# Tuning a minibinder against a Clostridioides difficile pentapeptide repeat protein

The starting design is a 72-residue minibinder that lays its second and third helices across the loops of a pentapeptide repeat-containing protein from Clostridioides difficile. All structures here are computed, and every binding outcome is a prediction from a modelled interface, not a measurement.

Target sequence: TGGEFVDCTFYGNDLADGGFTRTAFTECRFEFLGATDAEMRENDFKDCYFRGLDALRADFTGSQFEGCTLQTTVFINTNLENTMFFDCELYGATMTLANLKKAGFIKCNFRNSSATYANFT

Starting binder: SNPYSKKEIDEMLERIKKEMKEKAKGMTIMEFNDYFSEQRKKLIKKLRENELIDDALLKLKNIRDEVLAEMQ

Predicted starting complex, target first:
């Protein structure tokens, strides 16, 4: 909890039921990270690449994403309350049942994404 | 280094689609989401070093969306 990572690569499904809180990531890669049920609150991701992220039921409350690639990310039933996505690639992302209350999206690419049953209120 | 061709991957996805439609008949949406996550993990394990993995994941997402819509 807390700290920062620069130019790091995280692999696999090592985060189930764990995670990072109040941590800054710059220019990091997350290669097919399994973050099911992970606690990922109040993190700051800048210029990060998430390849095939699985965040089913994860908690990203208050986290920020700037200049990130989130291609084919699974945010199913994910808590994204109070998040901000700025200049992000969300191509093919799935946000089914996500909690998007107070979430912001600025300059994001949503091509071929879905948000069925997402809550934006 | 992963040997699967585009055709073989498409055949895998077609088989997954058929199985997903069958399994969905007896599931709640929550159970289906867990099932989808497991199928996605299996596909990734087979294809993680295949240059077509990103395209395959997109196709899998589209299959999931189709099946979810039919569950309504």
């Amino acid at each position: 909890t807390g700290g920062e990572f620069v130019d790091c690569t995280f692999y696999g499904n090592d985060l189930a039921d764990g995670g990072f809180t109040r941590t800054a990531f710059t220019e990091c890669r997350f290669e097919f990270l399994g973050a099911t049920d992970a606690e990922m609150r109040e993190n700051d991701f800048k210029d990060c690449y998430f390849r095939g992220l699985d965040a089913l039921r994860a908690d990203f409350t208050g986290s920020q994403f700037e200049g990130c690639t989130l291609q084919t990310t699974v945010f199913i039933n994910t808590n994204l309350e109070n998040t901000m996505f700025f200049d992000c690639e969300l191509y093919g992302a799935t946000m089914t049942l996500a909690n998007l209350k107070k979430a912001g999206f600025i300059k994001c690419n949503f091509r071929n994404s879905s948000a069925t049953y997402a809550n934006f209120t | 280094s992963n040997p699967y061709s585009k055709k073989e991957i498409d055949e895998m996805l077609e088989r997954i689609k058929k199985e997903m439609k069958e399994k969905a008949k007896g599931m709640t949406i929550m159970e289906f989401n867990d099932y989808f996550s497991e199928q996605r993990k299996k596909l990734i394990k087979k294809l993680r070093e295949n240059e077509l993995i990103d395209d395959a994941l997109l196709k899998l997402k589209n299959i999931r969306d189709e099946v979810l819509a039919e569950m309504q």

Helix 2 meets the target's Ile76, Asp54, Arg57 and Gly52, while helix 3 runs from the target's Arg51 past Tyr91 to Thr96. Both touch the target's Phe32. Each trial mutates the baseline, the best design so far.

## Trial 1: R40F/K41Y

Q: What happens when two basic residues on helix 2 become aromatic?

A: The predicted loss is large. Arg40 hydrogen-bonds to the backbone of the target's Gly52 and Thr72, while Lys41 has no steady partner. The variant cannot be placed reliably, and either mutation could be responsible.

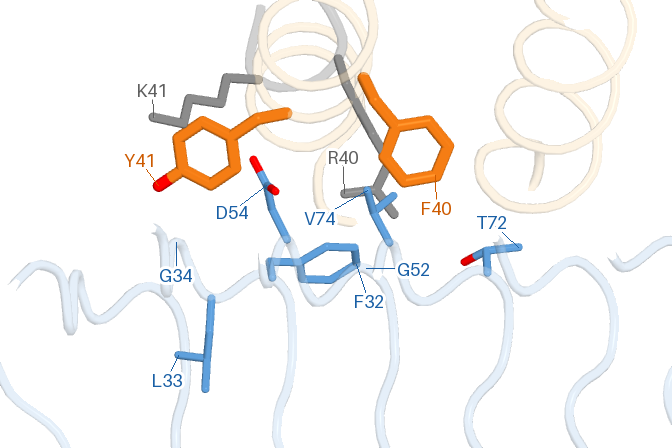
R40F/K41Y near the target's Gly52, Asp54 and Thr72, with old side chains gray, new ones orange and target residues blue. Each close-up shows one of several predicted models, with close polar atoms joined by dashes; the text follows the consensus of the predictions, so the two can differ.

## Trial 2: R40F

Q: How does phenylalanine at position 40 fare alone?

A: Predicted affinity again decreases sharply, and the binding position is uncertain. Arginine both donates hydrogen bonds and rests against the target's Gly52 and Val74. A phenyl ring has no such donors, which probably matters here.

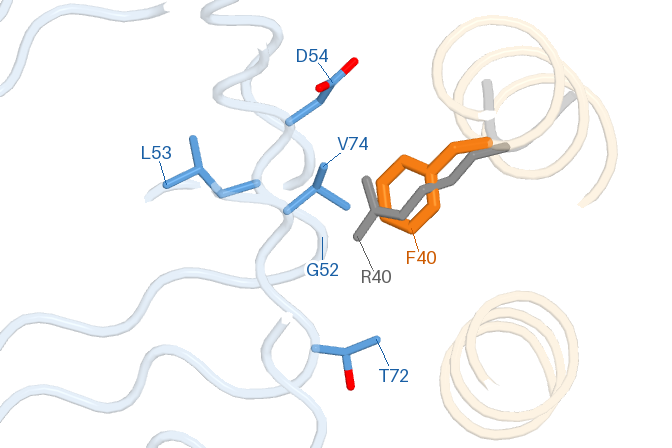
R40F beside the target's Gly52, Thr72 and Val74.

## Trial 3: F36E/R64M

Q: What if helix 2 gains an acid and helix 3 loses a base?

A: Predicted binding is about level, so the baseline stays. Both original residues lean on the target's Ile76, and Arg64 also hydrogen-bonds to its Thr96. Glu36 only grazes Ile76 and Met64 finds no lasting partner. A new hydrogen bond from binder Asp65 to the target's Ser114 may compensate.

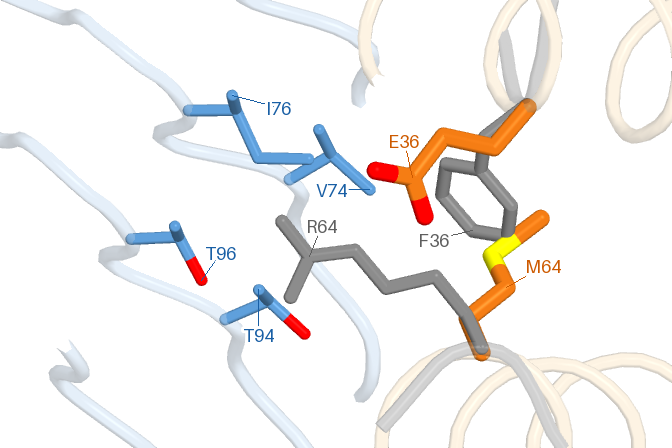
F36E/R64M with the target's Val74, Ile76 and Thr96.

## Trial 4: M30N/S37V/K41R/R48I

Q: What do four mutations along helix 2 and the following loop do?

A: They bring a predicted gain and become the baseline. Positions 30 and 41, previously unengaged, now reach the target: Asn30 hydrogen-bonds to its Asn77, and Arg41 forms a salt bridge with its Asp54. Val37 trades serine's hydrogen bond to that aspartate for nonpolar contact with the target's Leu56. Ile48 touches the target's Phe32, as arginine did. No single mutation can take the credit.

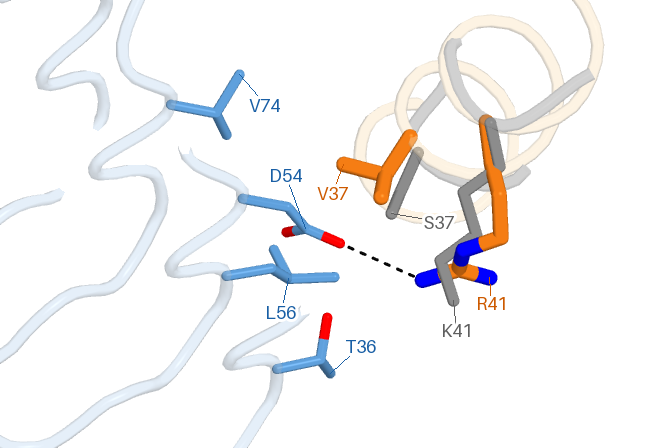
S37V/K41R near the target's Thr36, Asp54 and Leu56.

## Trial 5: R40F

Q: How does this mutation behave on the new baseline?

A: The modelled interaction gets weaker. Phe40 keeps the contacts with the target's Gly52 and Val74 but loses the backbone hydrogen bonds, suggesting that filling the space is not enough. Binder Asn30 also lets go of the target's Asn77.

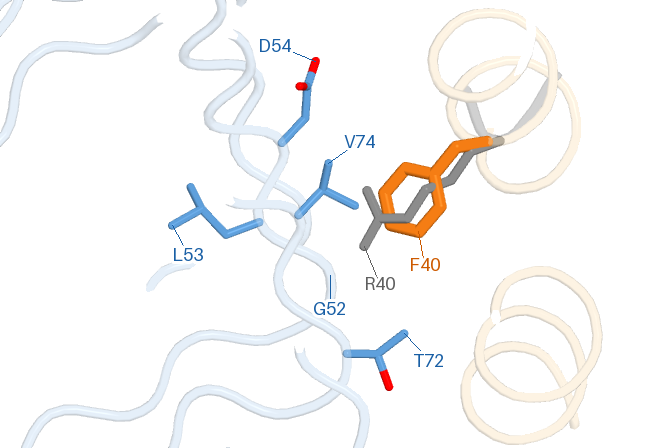
R40F among the target's Gly52, Thr72 and Val74.

## Trial 6: N33H/L57G

Q: What about histidine on helix 2 with glycine on helix 3?

A: The pair is computed to be strongly unfavorable. In the baseline, Asn33 touches the target's Ile76 and Leu57 its Phe32. The variant has no dependable placement. Histidine adds bulk, while glycine removes a side chain and tends to loosen helices, so either could contribute.

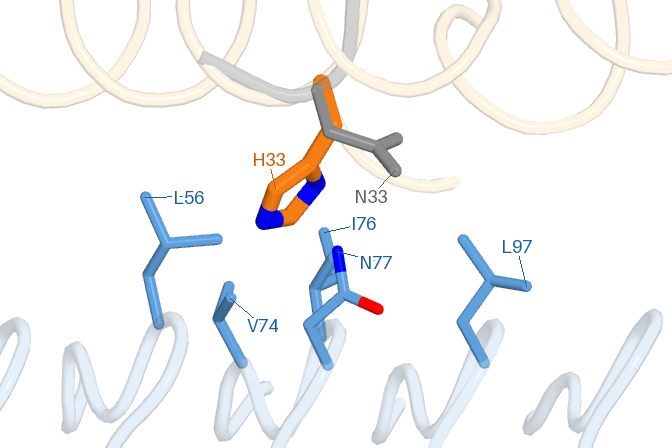
N33H, overlaid on the earlier design's pose, near the target's Ile76, Asn77 and Leu97.

## Trial 7: L57T

Q: Can threonine stand in for leucine on helix 3?

A: This variant scores far below the baseline in predicted binding. Leu57 reaches the target's Phe32, whereas the shorter, more polar Thr57 merely brushes its Thr72. The aromatic ring seems to favor a longer hydrophobic neighbor.

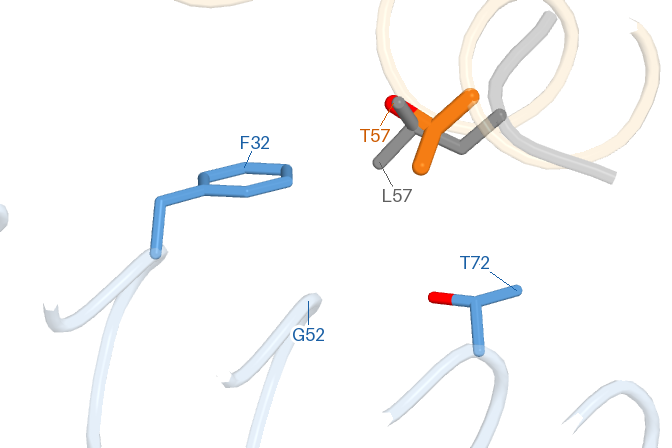
L57T with the target's Phe32, Gly52 and Thr72.

## Trial 8: R40M/L58R

Q: What if an arginine leaves helix 2 and another appears on helix 3?

A: Predicted affinity decreases steeply, with no trustworthy arrangement of the complex. Methionine cannot reproduce Arg40's hydrogen bonds to the target backbone. Arg58 introduces charge where leucine lay against the target's Thr72 and Tyr91. The two effects cannot be separated.

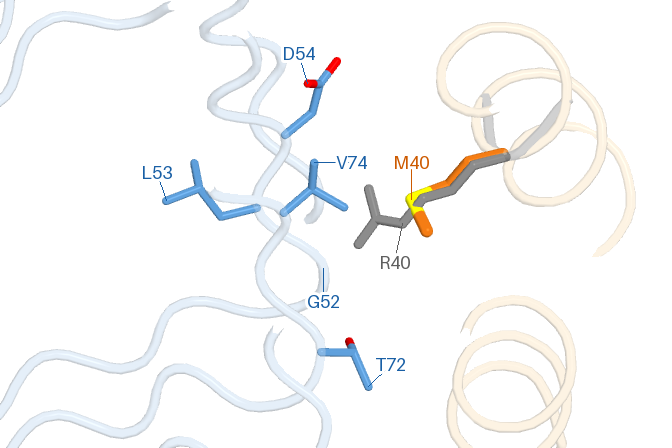
R40M, superimposed on the earlier design's pose, beside the target's Gly52, Thr72 and Val74.

## Trial 9: D34E

Q: Does lengthening an acid on helix 2 matter?

A: The modelled interaction gets stronger, and D34E joins the baseline. Glu34 retains aspartate's salt bridge with the target's Arg57, and its extra methylene plausibly enables the new contact with the target's Leu56. Binder Arg64 also gains a hydrogen bond to the target's Ser114.

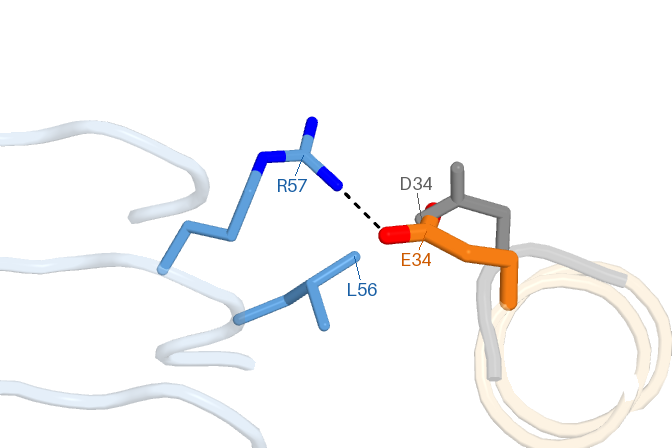
D34E next to the target's Leu56 and Arg57.

## Trial 10: E34L

Q: What happens with a purely hydrophobic side chain here?

A: The result is a predicted loss. Leu34 still touches the target's Leu56 but cannot pair with its Arg57. Aspartate offers the charge and leucine the packing, so glutamate probably leads by offering both.

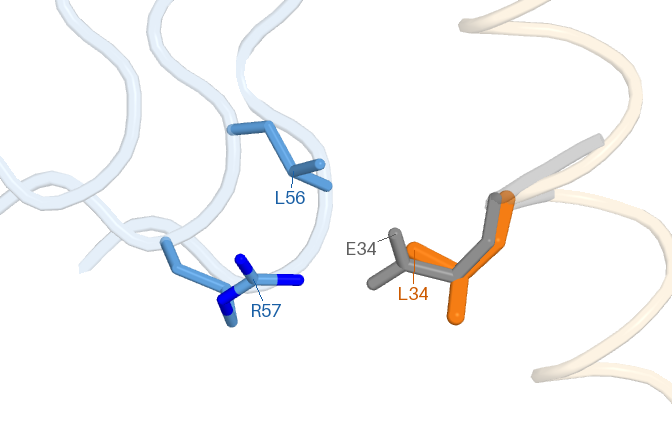
E34L next to the target's Leu56 and Arg57.

## Trial 11: N33W

Q: How does tryptophan fare at position 33 of helix 2?

A: It is computed to be highly unfavorable. Asn33 sits against the target's Ile76, and with tryptophan there the binder finds no convincing position. The large indole may simply not fit.

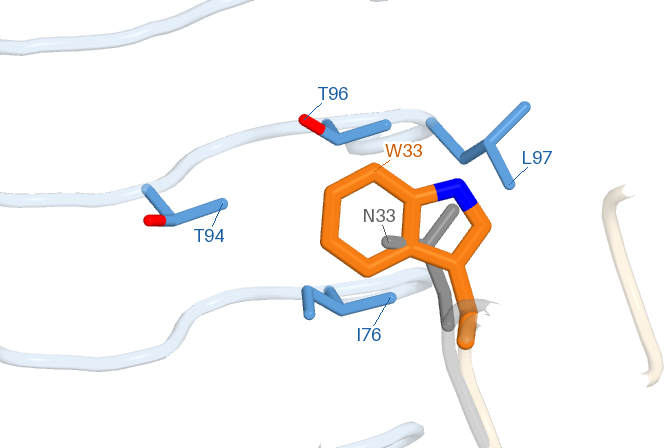
N33W near the target's Ile76, Thr96 and Leu97.

## Trial 12: F36L/V37S/R40E/D65F

Q: What follows from three mutations on helix 2 and one on helix 3?

A: A large predicted loss follows, and the complex cannot be modelled with confidence. The mutations alter binder residues facing the target's Ile76, Leu56, Gly52 and Ser114, respectively. Glu40 is a suspect because it would aim negative charge at backbone carbonyls, but this trial does not isolate it.

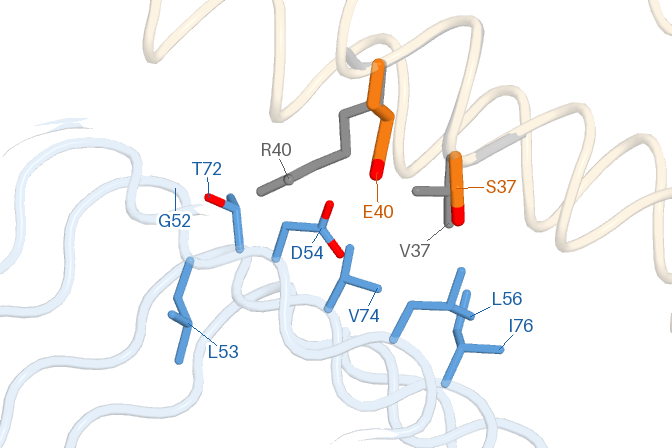
V37S/R40E, laid over the earlier design's pose, near the target's Gly52, Leu56 and Thr72.

## Trial 13: I44A

Q: What does trimming isoleucine on helix 2 do?

A: Predicted affinity decreases greatly. Ala44 still touches the target's Phe32, though presumably covers less of the ring. Binder Glu34 loses the target's Leu56 and binder Arg64 its Ser114, hinting that the whole binder shifts.

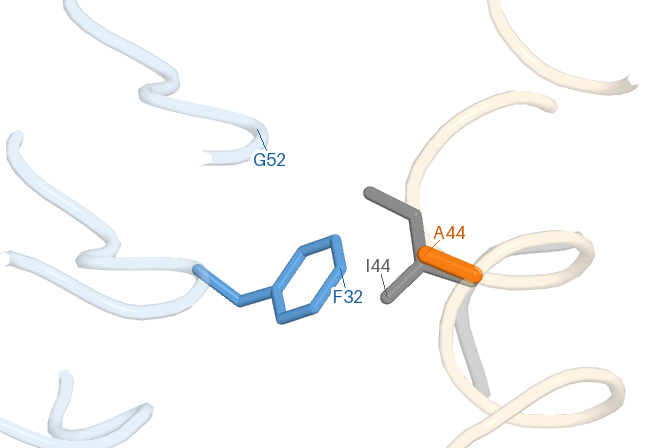
I44A beside the target's Phe32 and Gly52.

## Trial 14: D65G

Q: What if this helix 3 aspartate becomes glycine?

A: The modelled interaction gets much weaker. Asp65 only skims the target's Ser114, so losing that contact explains little. Binder Glu34, Phe36 and Lys61 also lose packing on the target's Leu56, Ile76 and Gly92, respectively. Glycine may unsettle the helix.

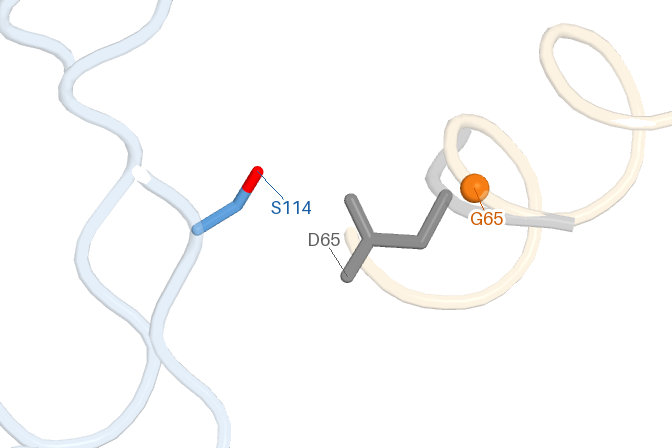
D65G beside the target's Ser114.

## Trial 15: R40H/R41K

Q: Can histidine and lysine replace the neighboring arginines on helix 2?

A: The prediction scores far below the baseline, and placement is unreliable. Histidine is probably too short for Arg40's backbone hydrogen bonds. Lysine keeps the charge but may not reproduce Arg41's links to the target's Thr36 and Asp54. Their separate contributions are unknown.

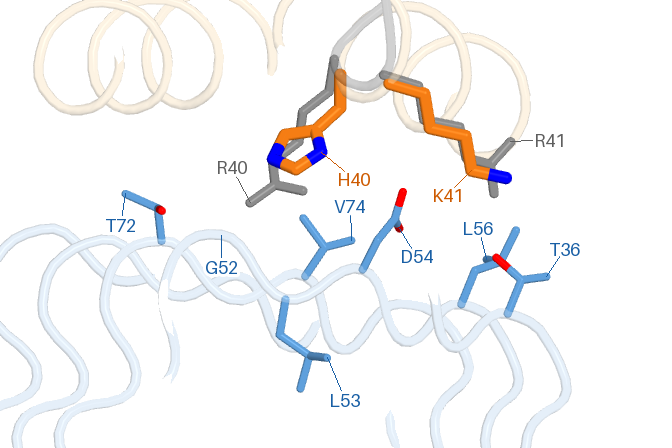
R40H/R41K with the target's Thr36, Gly52, Asp54 and Thr72.

## Trial 16: L68F

Q: What does an aromatic ring do late in helix 3?

A: Predicted affinity is essentially unchanged, and Leu68 stays. Phe68 keeps leucine's contact with the target's Thr116 and adds its Tyr117. Binder Lys61 and Asp65 gain hydrogen bonds to the target's Ser114, but Asn30, Glu34 and Arg64 each lose an interaction, perhaps cancelling the benefit.

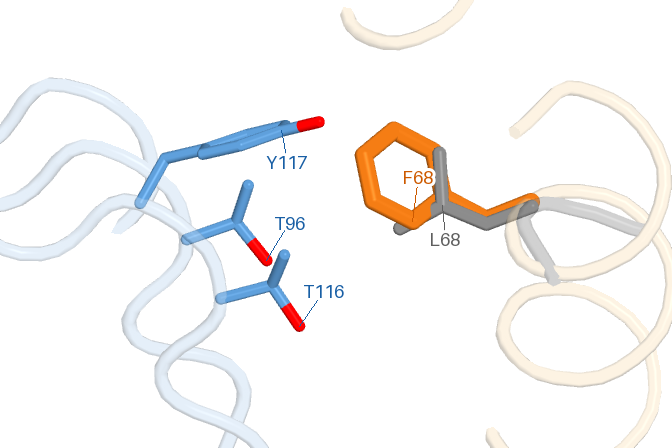
L68F near the target's Thr96, Thr116 and Tyr117.

## Trial 17: V37E

Q: How does an acid behave at position 37 of helix 2?

A: The predicted loss is severe, with no well-defined complex. Val37 rests on the target's Leu56. Glutamate would put charge against that nonpolar side chain and near the target's Asp54, which likely repels it.

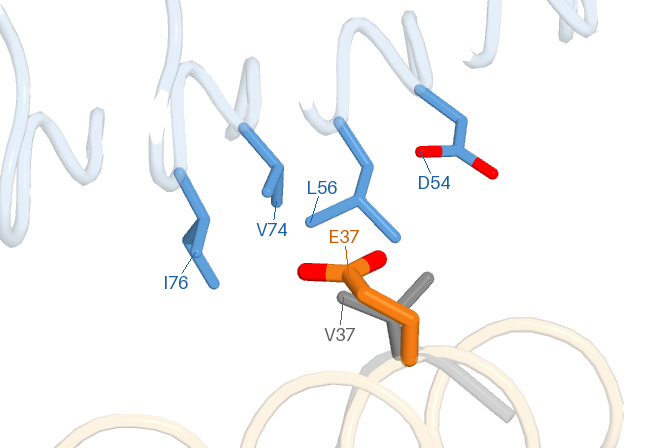
V37E among the target's Asp54, Leu56 and Val74.

## Trial 18: Y35D/R64K

Q: What about aspartate on helix 2 with lysine on helix 3?

A: The pair is computed to be favorable and enters the baseline. Neither Tyr35 nor Asp35 steadily touches the target. Arg64 hydrogen-bonds to the target's Thr96 and Ser114; Lys64 keeps Thr96 and both bonds to and packs against its Thr94. Binder Asp65 takes over Ser114, while binder Phe36 and Lys61 add contacts with the target's Val74 and Thr94. Lysine may suit these threonines, though an indirect effect of Asp35 remains possible.

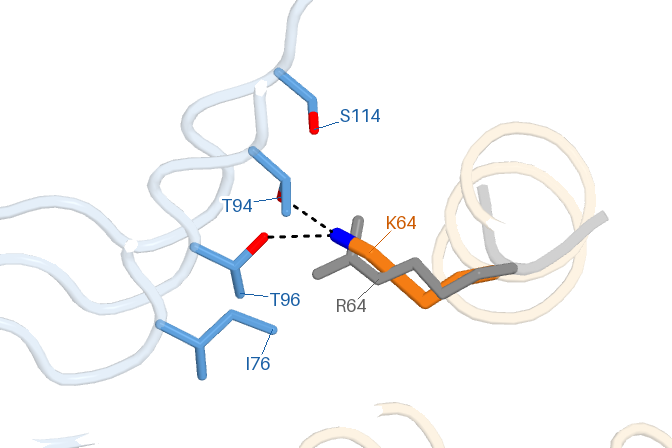
R64K with the target's Thr94, Thr96 and Ser114.

## Trial 19: N33A

Q: How does alanine fare at position 33?

A: Predicted affinity increases, and Ala33 is kept. Where asparagine pressed on the target's Ile76, alanine lightly touches its Ile76, Thr96 and Leu97. Binder Asn30 now reaches Leu97 too. Together with the tryptophan and histidine variants, this suggests a tight spot where a small residue lets helix 2 settle.

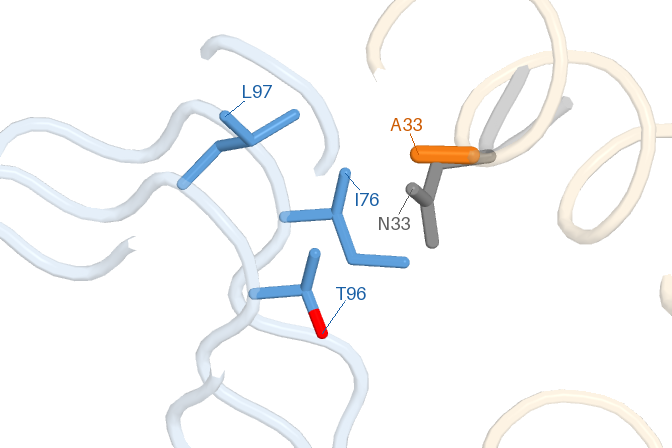
N33A near the target's Ile76, Thr96 and Leu97.

## The resulting design

The best design overall carries M30N/N33A/D34E/Y35D/S37V/K41R/R48I/R64K. Its predicted binding scores far above the start, and its interface is modelled with confidence.

Final binder: SNPYSKKEIDEMLERIKKEMKEKAKGMTINEFAEDFVEQRRKLIKKLIENELIDDALLKLKNIKDEVLAEMQ

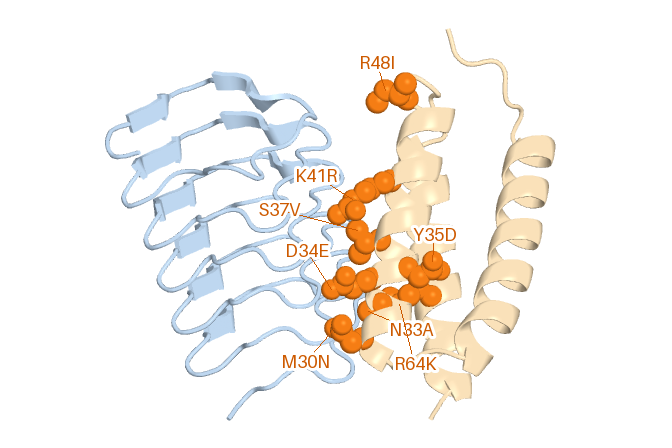
The whole final complex, with the target pale blue, the binder pale orange and side chains that differ from the start as orange spheres.

## What this target wants

On helix 2, the predictions favor Arg40, which hydrogen-bonds to the backbone of the target's Gly52 and Thr72. They also favor glutamate at binder position 34, spanning the target's Leu56 and Arg57, and a small residue at 33. Val37 against the target's Leu56, Arg41 paired with its Asp54 and Asn30 bonded to its Asn77 are supported as part of a group.

The target's Phe32 appears to need sizeable hydrophobic neighbors, supplied by binder Ile44, Ile48 and Ile53, with Leu57 also worth keeping. Along helix 3, the modelled interface uses polar side chains: binder Lys61, Lys64 and Asp65 hydrogen-bond to the target's Asn112, its Thr94 and Thr96, and its Ser114, respectively. Binder Asp54 pairs with the target's Arg51 throughout the comparison of start and finish, but is never mutated.

In the binder, the predictions argue against replacing Arg40, adding bulk at 33, removing the charge at 34, placing an acid at 37, shrinking 44 or 57, and putting glycine into helix 3.